# A helical minibinder against archaeal phosphopantetheine adenylyltransferase

This site on archaeal phosphopantetheine adenylyltransferase, an enzyme of coenzyme A biosynthesis, posed a problem of mixed chemistry. Hydrophobic side chains lay among charged groups and exposed loop backbone, and a 71-residue binder had to meet them all, mostly along its second helix. Every statement about binding here rests on calculation rather than experiment, as does every structure.

Target sequence: MQRVCMGGTFDLFHKGHEVLIQTALEVSDQVLIGLTTDERADKGRTGSLITPYGKRKDRLEDWLKSQRVEHRVEIVPLNDDWGPAALGKEFEGIIVSQETEDMALALNQVREEKGIDKLKIIVVPMVQAYDGHRISSSRIRNGEINSEGFRT

Starting binder sequence: MSSRSSRRKRRLLRELEEIKAELEPLMERVRELYDESSKDPKLQRIIFRIMQVIEDRAHAVERRILKVEFQ

Backbone model:
Amino acid sequence: MQRVCMGGTFDLFHKGHEVLIQTALEVSDQVLIGLTTDERADKGRTGSLITPYGKRKDRLEDWLKSQRVEHRVEIVPLNDDWGPAALGKEFEGIIVSQETEDMALALNQVREEKGIDKLKIIVVPMVQAYDGHRISSSRIRNGEINSEGFRT
Amino acid sequence: MSSRSSRRKRRLLRELEEIKAELEPLMERVRELYDESSKDPKLQRIIFRIMQVIEDRAHAVERRILKVEFQ
């Protein structure tokens, strides 16, 4: 594919995030990452514990540079209005986890309503922690696991 | 895409899917060793890294399948 998109908070960057981005880069030349704003990241929880957008973006950019792929990735703010960036006809697919699959379904509903081709949804298998459950930012934040998914 | 090219692509996809499926029982065996080593933290750390290698290879095989499928 030429262009795919993906979205997320990417807080406390971990192996699960790496595999998602690696999958996007394997199947596509260019990747758009919608990085959630602090306002959106606060919805549905006590979001004051979420790393500020600028720091989440910096960490993500640092990792992309370490992989020498930063020129293939564009990072844009994601709030409730994903519209113009993700409604581009040039996008062929969207990369999701099980937790973000609903976002892809909703986006395809909007695209269909506007007469734009649906994105191919690629659901990436989760990355397991030491205990066989998925690595997640909340587990890292509360000290259960490190960013590689081993016990702390 | 030629008929020969399509048959080669389907064969490659089947072989990659078989490799992916073979990694599952290997992961199960290594997880059993991980559980059995619970009283030896150094050994358990080593086995965890082996589990990570197997999982990383399963993801790499999955990425290759997707690349072949969506070229």
């Amino acid at each position: 594919m030429q262009r795919v998109c993906m979205g997320g908070t990417f807080d406390l960057f971990h192996k699960g995030h790496e595999v998602l981005i690696q999958t996007a880069l394997e199947v596509s030349d260019q990747v758009l990452i919608g990085l959630t704003t602090d306002e959106r990241a606060d919805k549905g929880r006590t979001g004051s514990l979420i790393t500020p957008y600028g720091k989440r973006k910096d960490r993500l950019e640092d990792w992309l540079k370490s992989q020498r792929v930063e020129h293939r990735v564009e990072i844009v703010p994601l709030n409730d209005d994903w519209g113009p960036a993700a409604l581009g006809k040039e996008f062929e697919g969207i990369i999701v986890s099980q937790e973000t699959e609903d976002m892809a379904l909703a986006l395809n509903q909007v695209r269909e309503e506007k007469g734009i081709d649906k994105l191919k949804i690629i659901v990436v298998p989760m990355v397991q922690a030491y205990d066989g459950h998925r690595i997640s930012s909340s587990r890292i934040r509360n000290g259960e696991i490190n960013s590689e998914g081993f016990r702390t | 895409m030629s008929s020969r090219s399509s048959r080669r692509k389907r064969r490659l996809l089947r072989e990659l899917e078989e490799i992916k499926a073979e990694l599952e029982p290997l992961m199960e065996r290594v997880r059993e060793l991980y559980d059995e080593s619970s009283k030896d933290p150094k050994l358990q750390r080593i086995i965890f890294r082996i589990m990570q290698v197997i999982e990383d290879r399963a993801h790499a095989v999955e990425r290759r399948i997707l690349k072949v499928e969506f070229q």

Each round mutated the running best, initially the starting design, and mutations were carried forward only where stated.

## Helix 2, from its middle to its C-terminal end

Round 1 introduced R63L+R64Y. Binder Arg63 had rested against target Gln22, Thr23 and Glu26, while its neighbour Arg64 only grazed that glutamate. According to the prediction, the variant bound far worse than the running best. It could not be docked reliably. Removing positive charge beside a carboxylate may have hurt, though the two mutations were not separated.

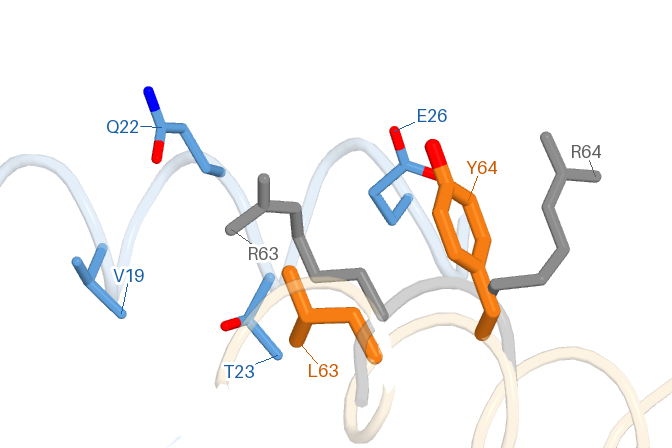
R63L+R64Y, with old side chains in gray, new ones in orange, and target Val19, Gln22, Thr23 and Glu26 in blue. Throughout, dashed lines are the polar contacts of just the one model drawn; only those that persist from model to model count as bonds in the text.

Round 2 made F70K, replacing a ring that lay against target Met1, Lys120 and Ile122. Under F70K, predicted affinity went down sharply. No dependable placement emerged. Lysine probably suited this patch poorly, bringing charge to a largely nonpolar surface next to another lysine.

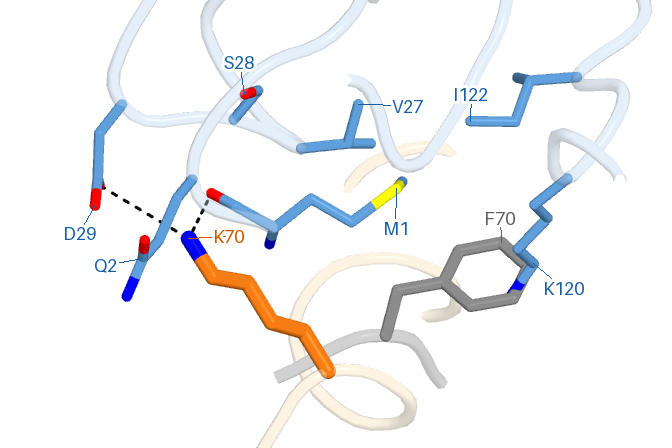
F70K among target Met1, Val27, Lys120, Ile122 and their neighbours.

Round 3 tried E55Q. Binder Glu55 had touched target Val127 and Gln128 and hydrogen-bonded to the latter's backbone. With E55Q, computed binding went up, and the mutation was carried forward. Glutamine kept the same contacts. Elsewhere, binder Arg63 gained a hydrogen bond to target Gln22, and binder Gln52 lost one to the backbone of target Glu148. A neutral amide likely cost less to shield from water than a carboxylate.

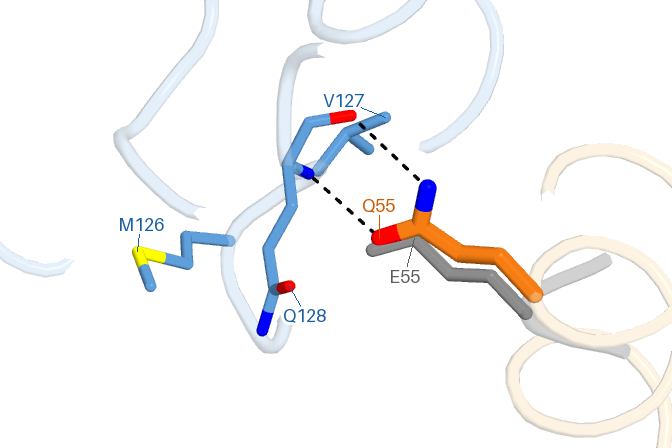
E55Q beside target Met126, Val127 and Gln128.

Round 4 combined E62D+L66E, where binder Glu62 had contacted target Pro125 and binder Leu66 had leaned on target Ile122. The predicted consequence was greatly weakened binding. The binder's position became uncertain. A charge facing isoleucine was a plausible cause, but the shorter reach of aspartate could also have mattered.

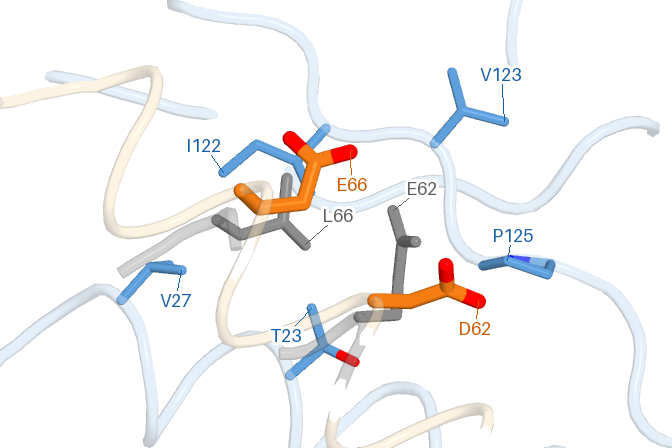
E62D+L66E near target Thr23, Val27, Ile122, Val123 and Pro125.

## The target's aromatic patch and polar helix face

Round 5 paired F48M+R63E. Binder Phe48 had nestled against target Tyr130, Gly149 and Phe150, while binder Arg63 lay along target Gln22, Thr23 and Glu26, hydrogen-bonding to the glutamine. The pair was modelled as strongly affinity-reducing. No trustworthy complex resulted, and this round alone could not distinguish the lost ring from the reversed charge.

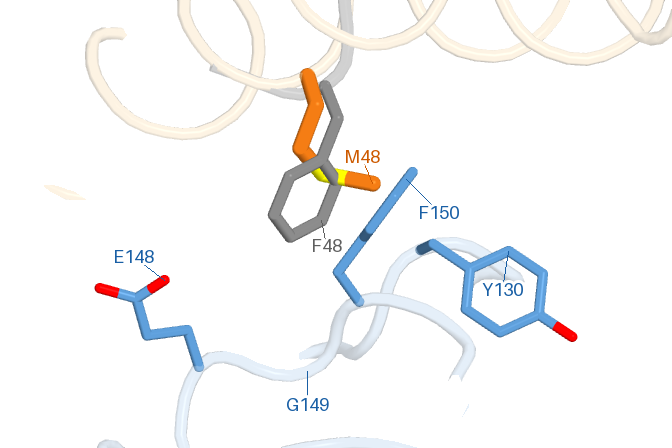
F48M, laid onto the earlier design's pose, with target Tyr130, Glu148, Gly149 and Phe150.

Round 6 made R63E alone, changing the same arginine on the target helix. With R63E in place, the binder was expected to bind far worse. It again lacked a reliable placement. The charge reversal was therefore sufficient for a large loss, perhaps through repulsion from target Glu26, and the effect of F48M remained unknown.

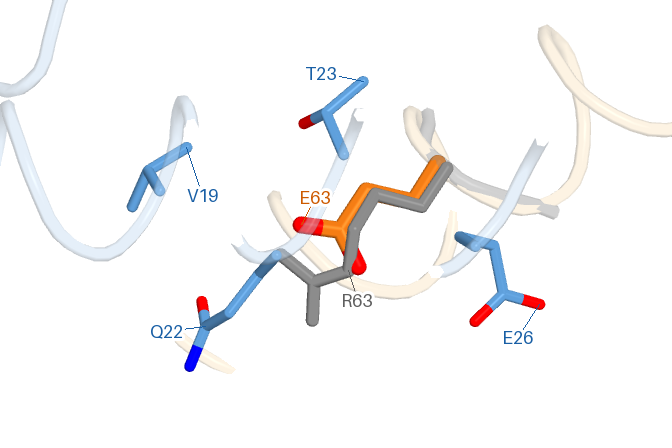
R63E, laid onto the earlier design's pose, with target Val19, Gln22, Thr23 and Glu26.

Round 7 introduced R45K at an arginine that only brushed target Phe150. According to the prediction, the variant bound about as well as the running best, which stayed unchanged. The lysine settled against that ring, suggesting that either long, positive side chain could serve here.

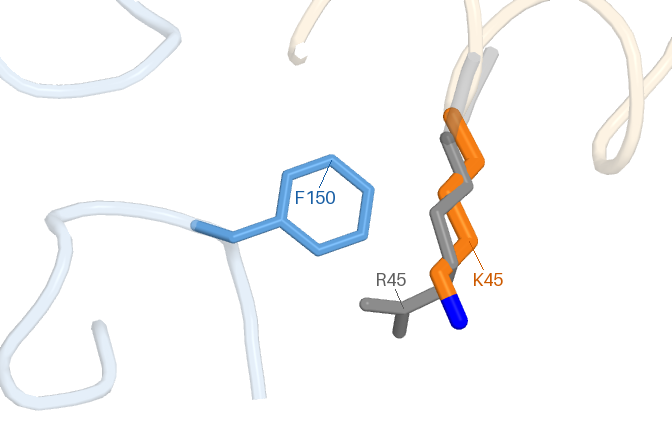
R45K next to target Phe150.

Round 8 tested Y34W+D56E. Binder Tyr34, on helix 1, had touched target Tyr130 and Phe150, and binder Asp56 had formed a salt bridge with target Lys15. Under these mutations, computed affinity fell steeply. Both new residues kept those contacts, and binder Arg31 added a hydrogen bond to the backbone of target Ala129. The contacts did not explain the loss.

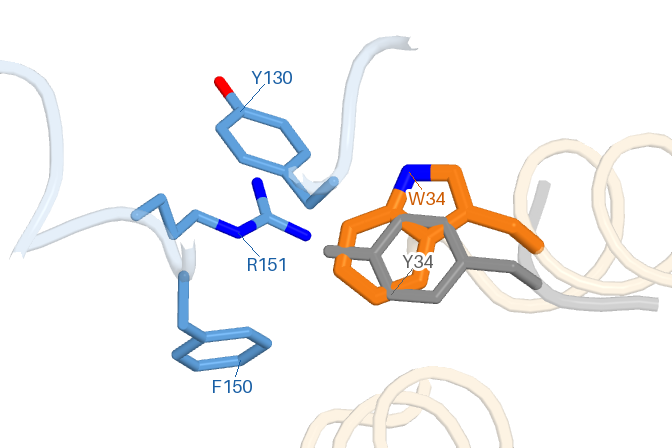
Y34W with target Tyr130, Phe150 and Arg151.

Round 9 brought F48V+Q55H. Binder Phe48 had covered target Tyr130, Gly149 and Phe150, while binder Gln55 met target Val127 and Gln128, including a backbone hydrogen bond. Here, predicted binding went far down. No convincing arrangement was found. Valine may have been too small for the aromatic patch, or histidine unable to reproduce glutamine's geometry.

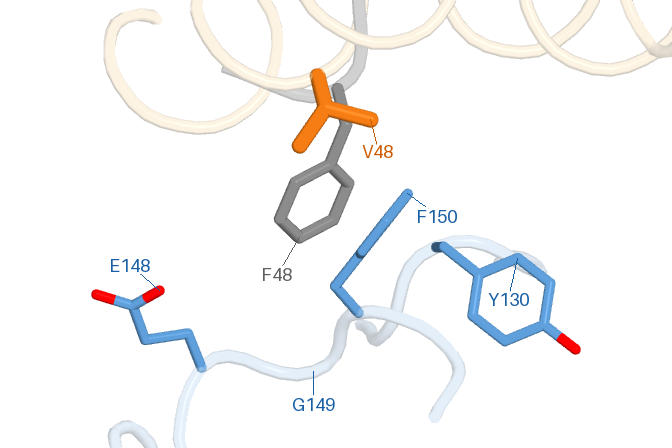
F48V, laid onto the earlier design's pose, with target Tyr130, Glu148, Gly149 and Phe150.

## Helix 1 and the C-terminal stretch of helix 2

Round 10 made Y34H+F70Y. Binder Tyr34 had rested on target Tyr130 and Phe150, and binder Phe70 on target Met1, Lys120 and Ile122. The modelled consequence was weakened binding. The histidine reached only target Tyr130, whereas the new tyrosine kept its predecessor's partners. Binder Gln52 regained its backbone hydrogen bond to target Glu148. Reduced aromatic packing at position 34 was one possible cause, and the added hydroxyl at 70 another.

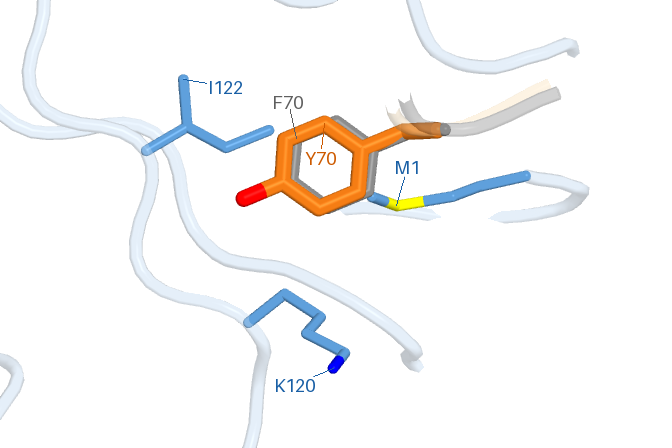
F70Y against target Met1, Lys120 and Ile122.

Round 11 tried R63Y, exchanging the arginine that spanned target Gln22, Thr23 and Glu26. The prediction marked it as strongly affinity-reducing. The complex was too uncertain for contacts to be read. A rigid, neutral ring apparently could not stand in for a flexible cation.

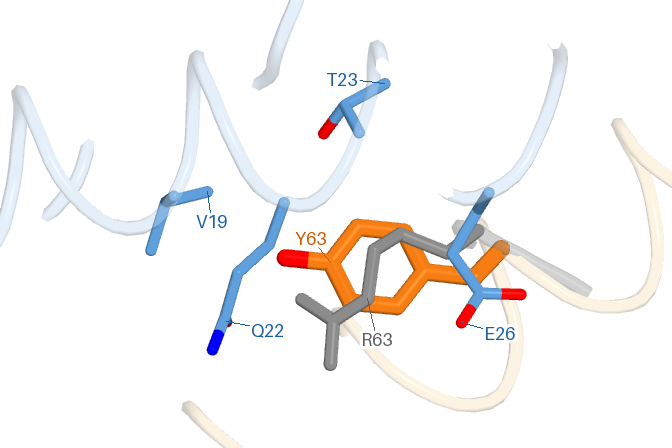
R63Y facing target Val19, Gln22, Thr23 and Glu26.

Round 12 combined R31K+F70M. Binder Arg31 had hydrogen-bonded to target Gln128 and the backbone of target Tyr130, while binder Phe70 touched target Met1, Lys120 and Ile122. With both in place, the binder was predicted to bind far worse. Lysine kept only the bond to the glutamine, and methionine added target Val27 to the existing contacts. Binder Phe48 reached target Ala129, and binder Gln52 bonded to the backbone of target Glu148. However, binder Tyr34 lost target Phe150, and binder His59 and Glu62 lost target Pro125. These scattered changes suggested a shift in seating, which either mutation could have caused.

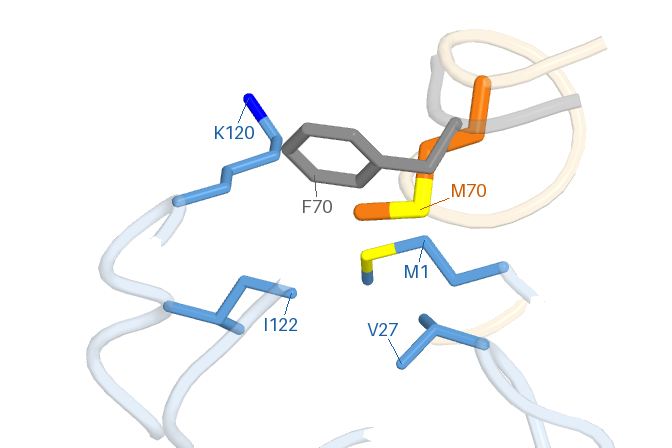
F70M with target Met1, Val27, Lys120 and Ile122.

Round 13 introduced R63M where arginine had hydrogen-bonded to target Gln22 and touched target Thr23 and Glu26. According to the prediction, this variant bound far worse than the running best. Methionine preserved the packing but not the hydrogen bond. Binder Leu66 gained contact with target Val27, while hydrogen bonds disappeared between binder Gln44 and target Arg151, and between binder His59 and the backbone of target Met126. Packing alone seemed insufficient at position 63.

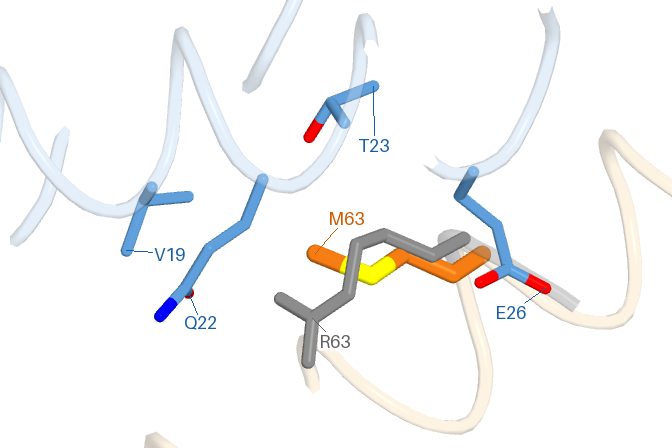
R63M alongside target Val19, Gln22, Thr23 and Glu26.

## Helix 2 along the target loops

Round 14 tested Q44I+Q55H. The binder's glutamines had hydrogen-bonded to target Arg151 and the backbone of target Gln128, respectively. Under this pair, modelled affinity dropped a long way. The binder could not be positioned with confidence. Losing either polar contact might have been responsible, since neither mutation was isolated.

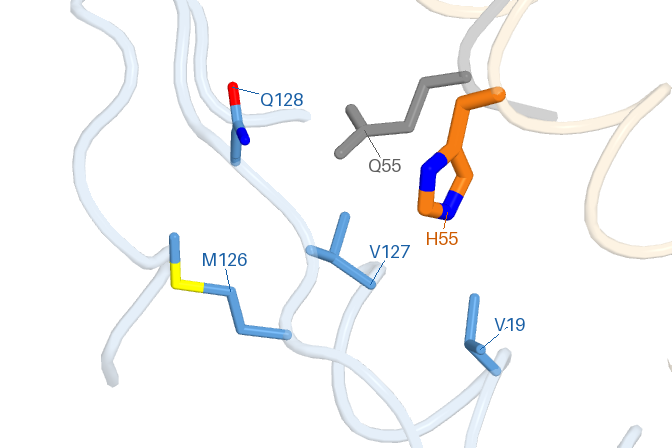
Q55H, laid onto the earlier design's pose, with target Val19, Met126, Val127 and Gln128.

Round 15 made Q55I+R63K, at residues that had hydrogen-bonded to the backbone of target Gln128 and to target Gln22, respectively. Computed binding went down heavily. No credible docking remained. Isoleucine could offer no side-chain hydrogen bond, and lysine kept arginine's charge without its broad guanidinium group, so either might have contributed.

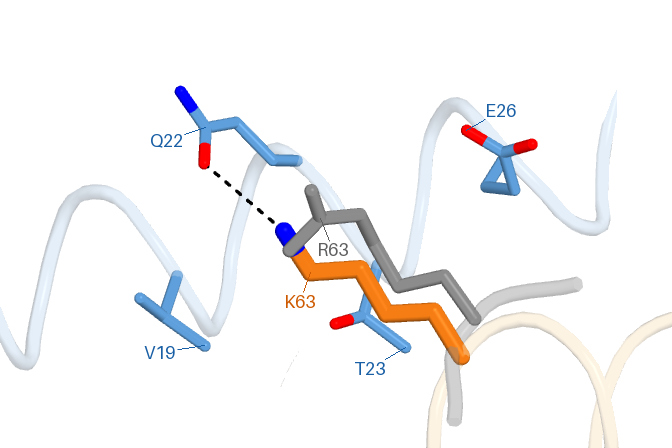
R63K near target Val19, Gln22, Thr23 and Glu26.

Round 16 tried Q52V at a glutamine that only skimmed target Glu148. The predicted consequence was roughly preserved binding, and the mutation was not kept. Valine made no persistent target contact, and binder Gln44 lost its hydrogen bond to target Arg151. Neither interaction appeared essential.

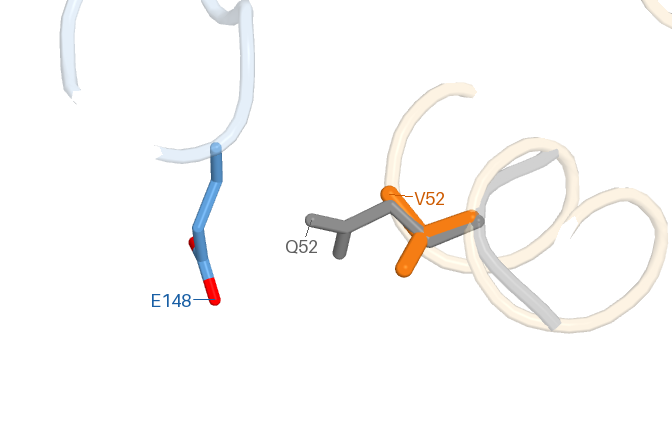
Q52V beside target Glu148.

Round 17 paired H59L+E62Q. Binder His59 had touched target Val19, Pro125 and Val127 and hydrogen-bonded to the backbone of target Met126. Binder Glu62 had rested on target Pro125. The pair was computed to be affinity-enhancing and joined E55Q in the running best. Leucine touched only target Val19, and glutamine stayed on the proline, so the contacts did not account for the gain. Easier burial of a nonpolar side chain or removal of a charge may have helped, but neither mutation could be credited alone.

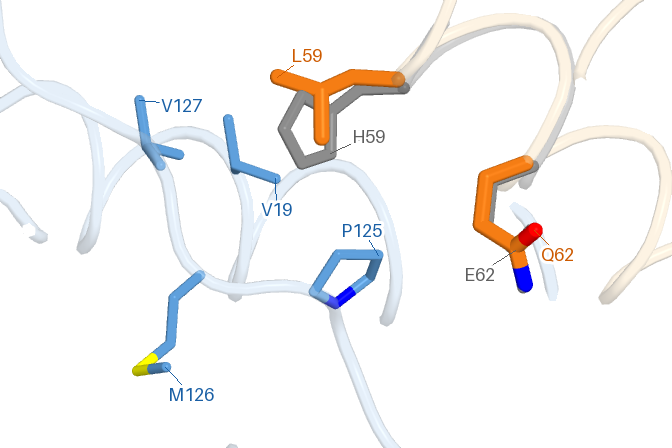
H59L+E62Q with target Val19, Pro125, Met126 and Val127.

Round 18 introduced P41H at a proline with no lasting target contact. With P41H in place, the binder was expected to bind about the same, and the running best was retained. Histidine reached target Phe150, but this extra contact apparently added little.

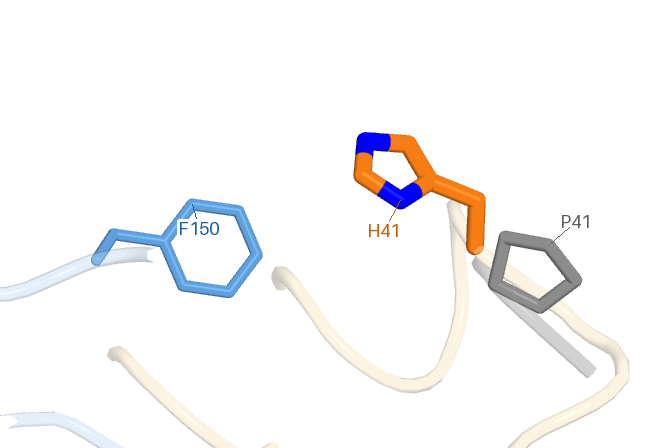
P41H near target Phe150.

## The interface as a whole

The overall best design carried E55Q+H59L+E62Q. It was predicted to bind far better than the start, with a confidently modelled interface.

Final binder sequence: MSSRSSRRKRRLLRELEEIKAELEPLMERVRELYDESSKDPKLQRIIFRIMQVIQDRALAVQRRILKVEFQ

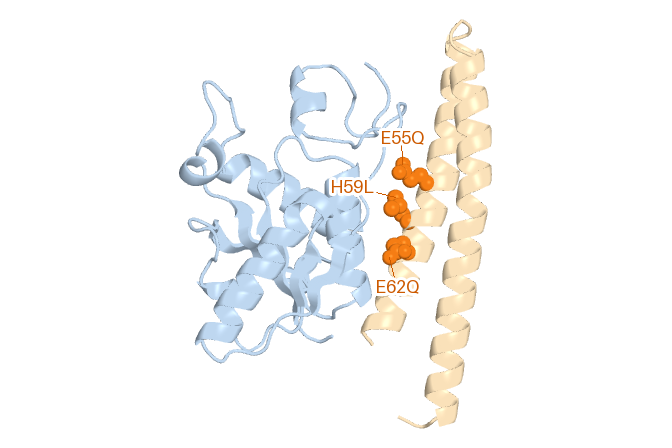
The whole final complex, with the target in pale blue, the binder in pale orange and the side chains of E55Q+H59L+E62Q as orange spheres.

The predictions favored uncharged residues at three central binder positions: Gln55 against the backbone of target Gln128 and, as a pair, Leu59 on target Val19 and Gln62 on target Pro125. Single mutations supported keeping binder Arg63 on the helix bearing target Gln22 and Glu26, and binder Phe70 on the nonpolar patch around target Ile122. Less direct evidence, from paired mutations, favored the binder's aromatic Tyr34 and Phe48, hydrophobic Leu66, hydrogen-bonding Arg31, and Asp56 opposite target Lys15. Binder positions 41, 45 and 52 each tolerated the substitution tried.

The clearest changes to avoid, by these predictions, were acidic or neutral replacements for binder Arg63 and a lysine at position 70. Conservative swaps also warranted caution, since some pairs kept most contacts yet greatly reduced predicted binding.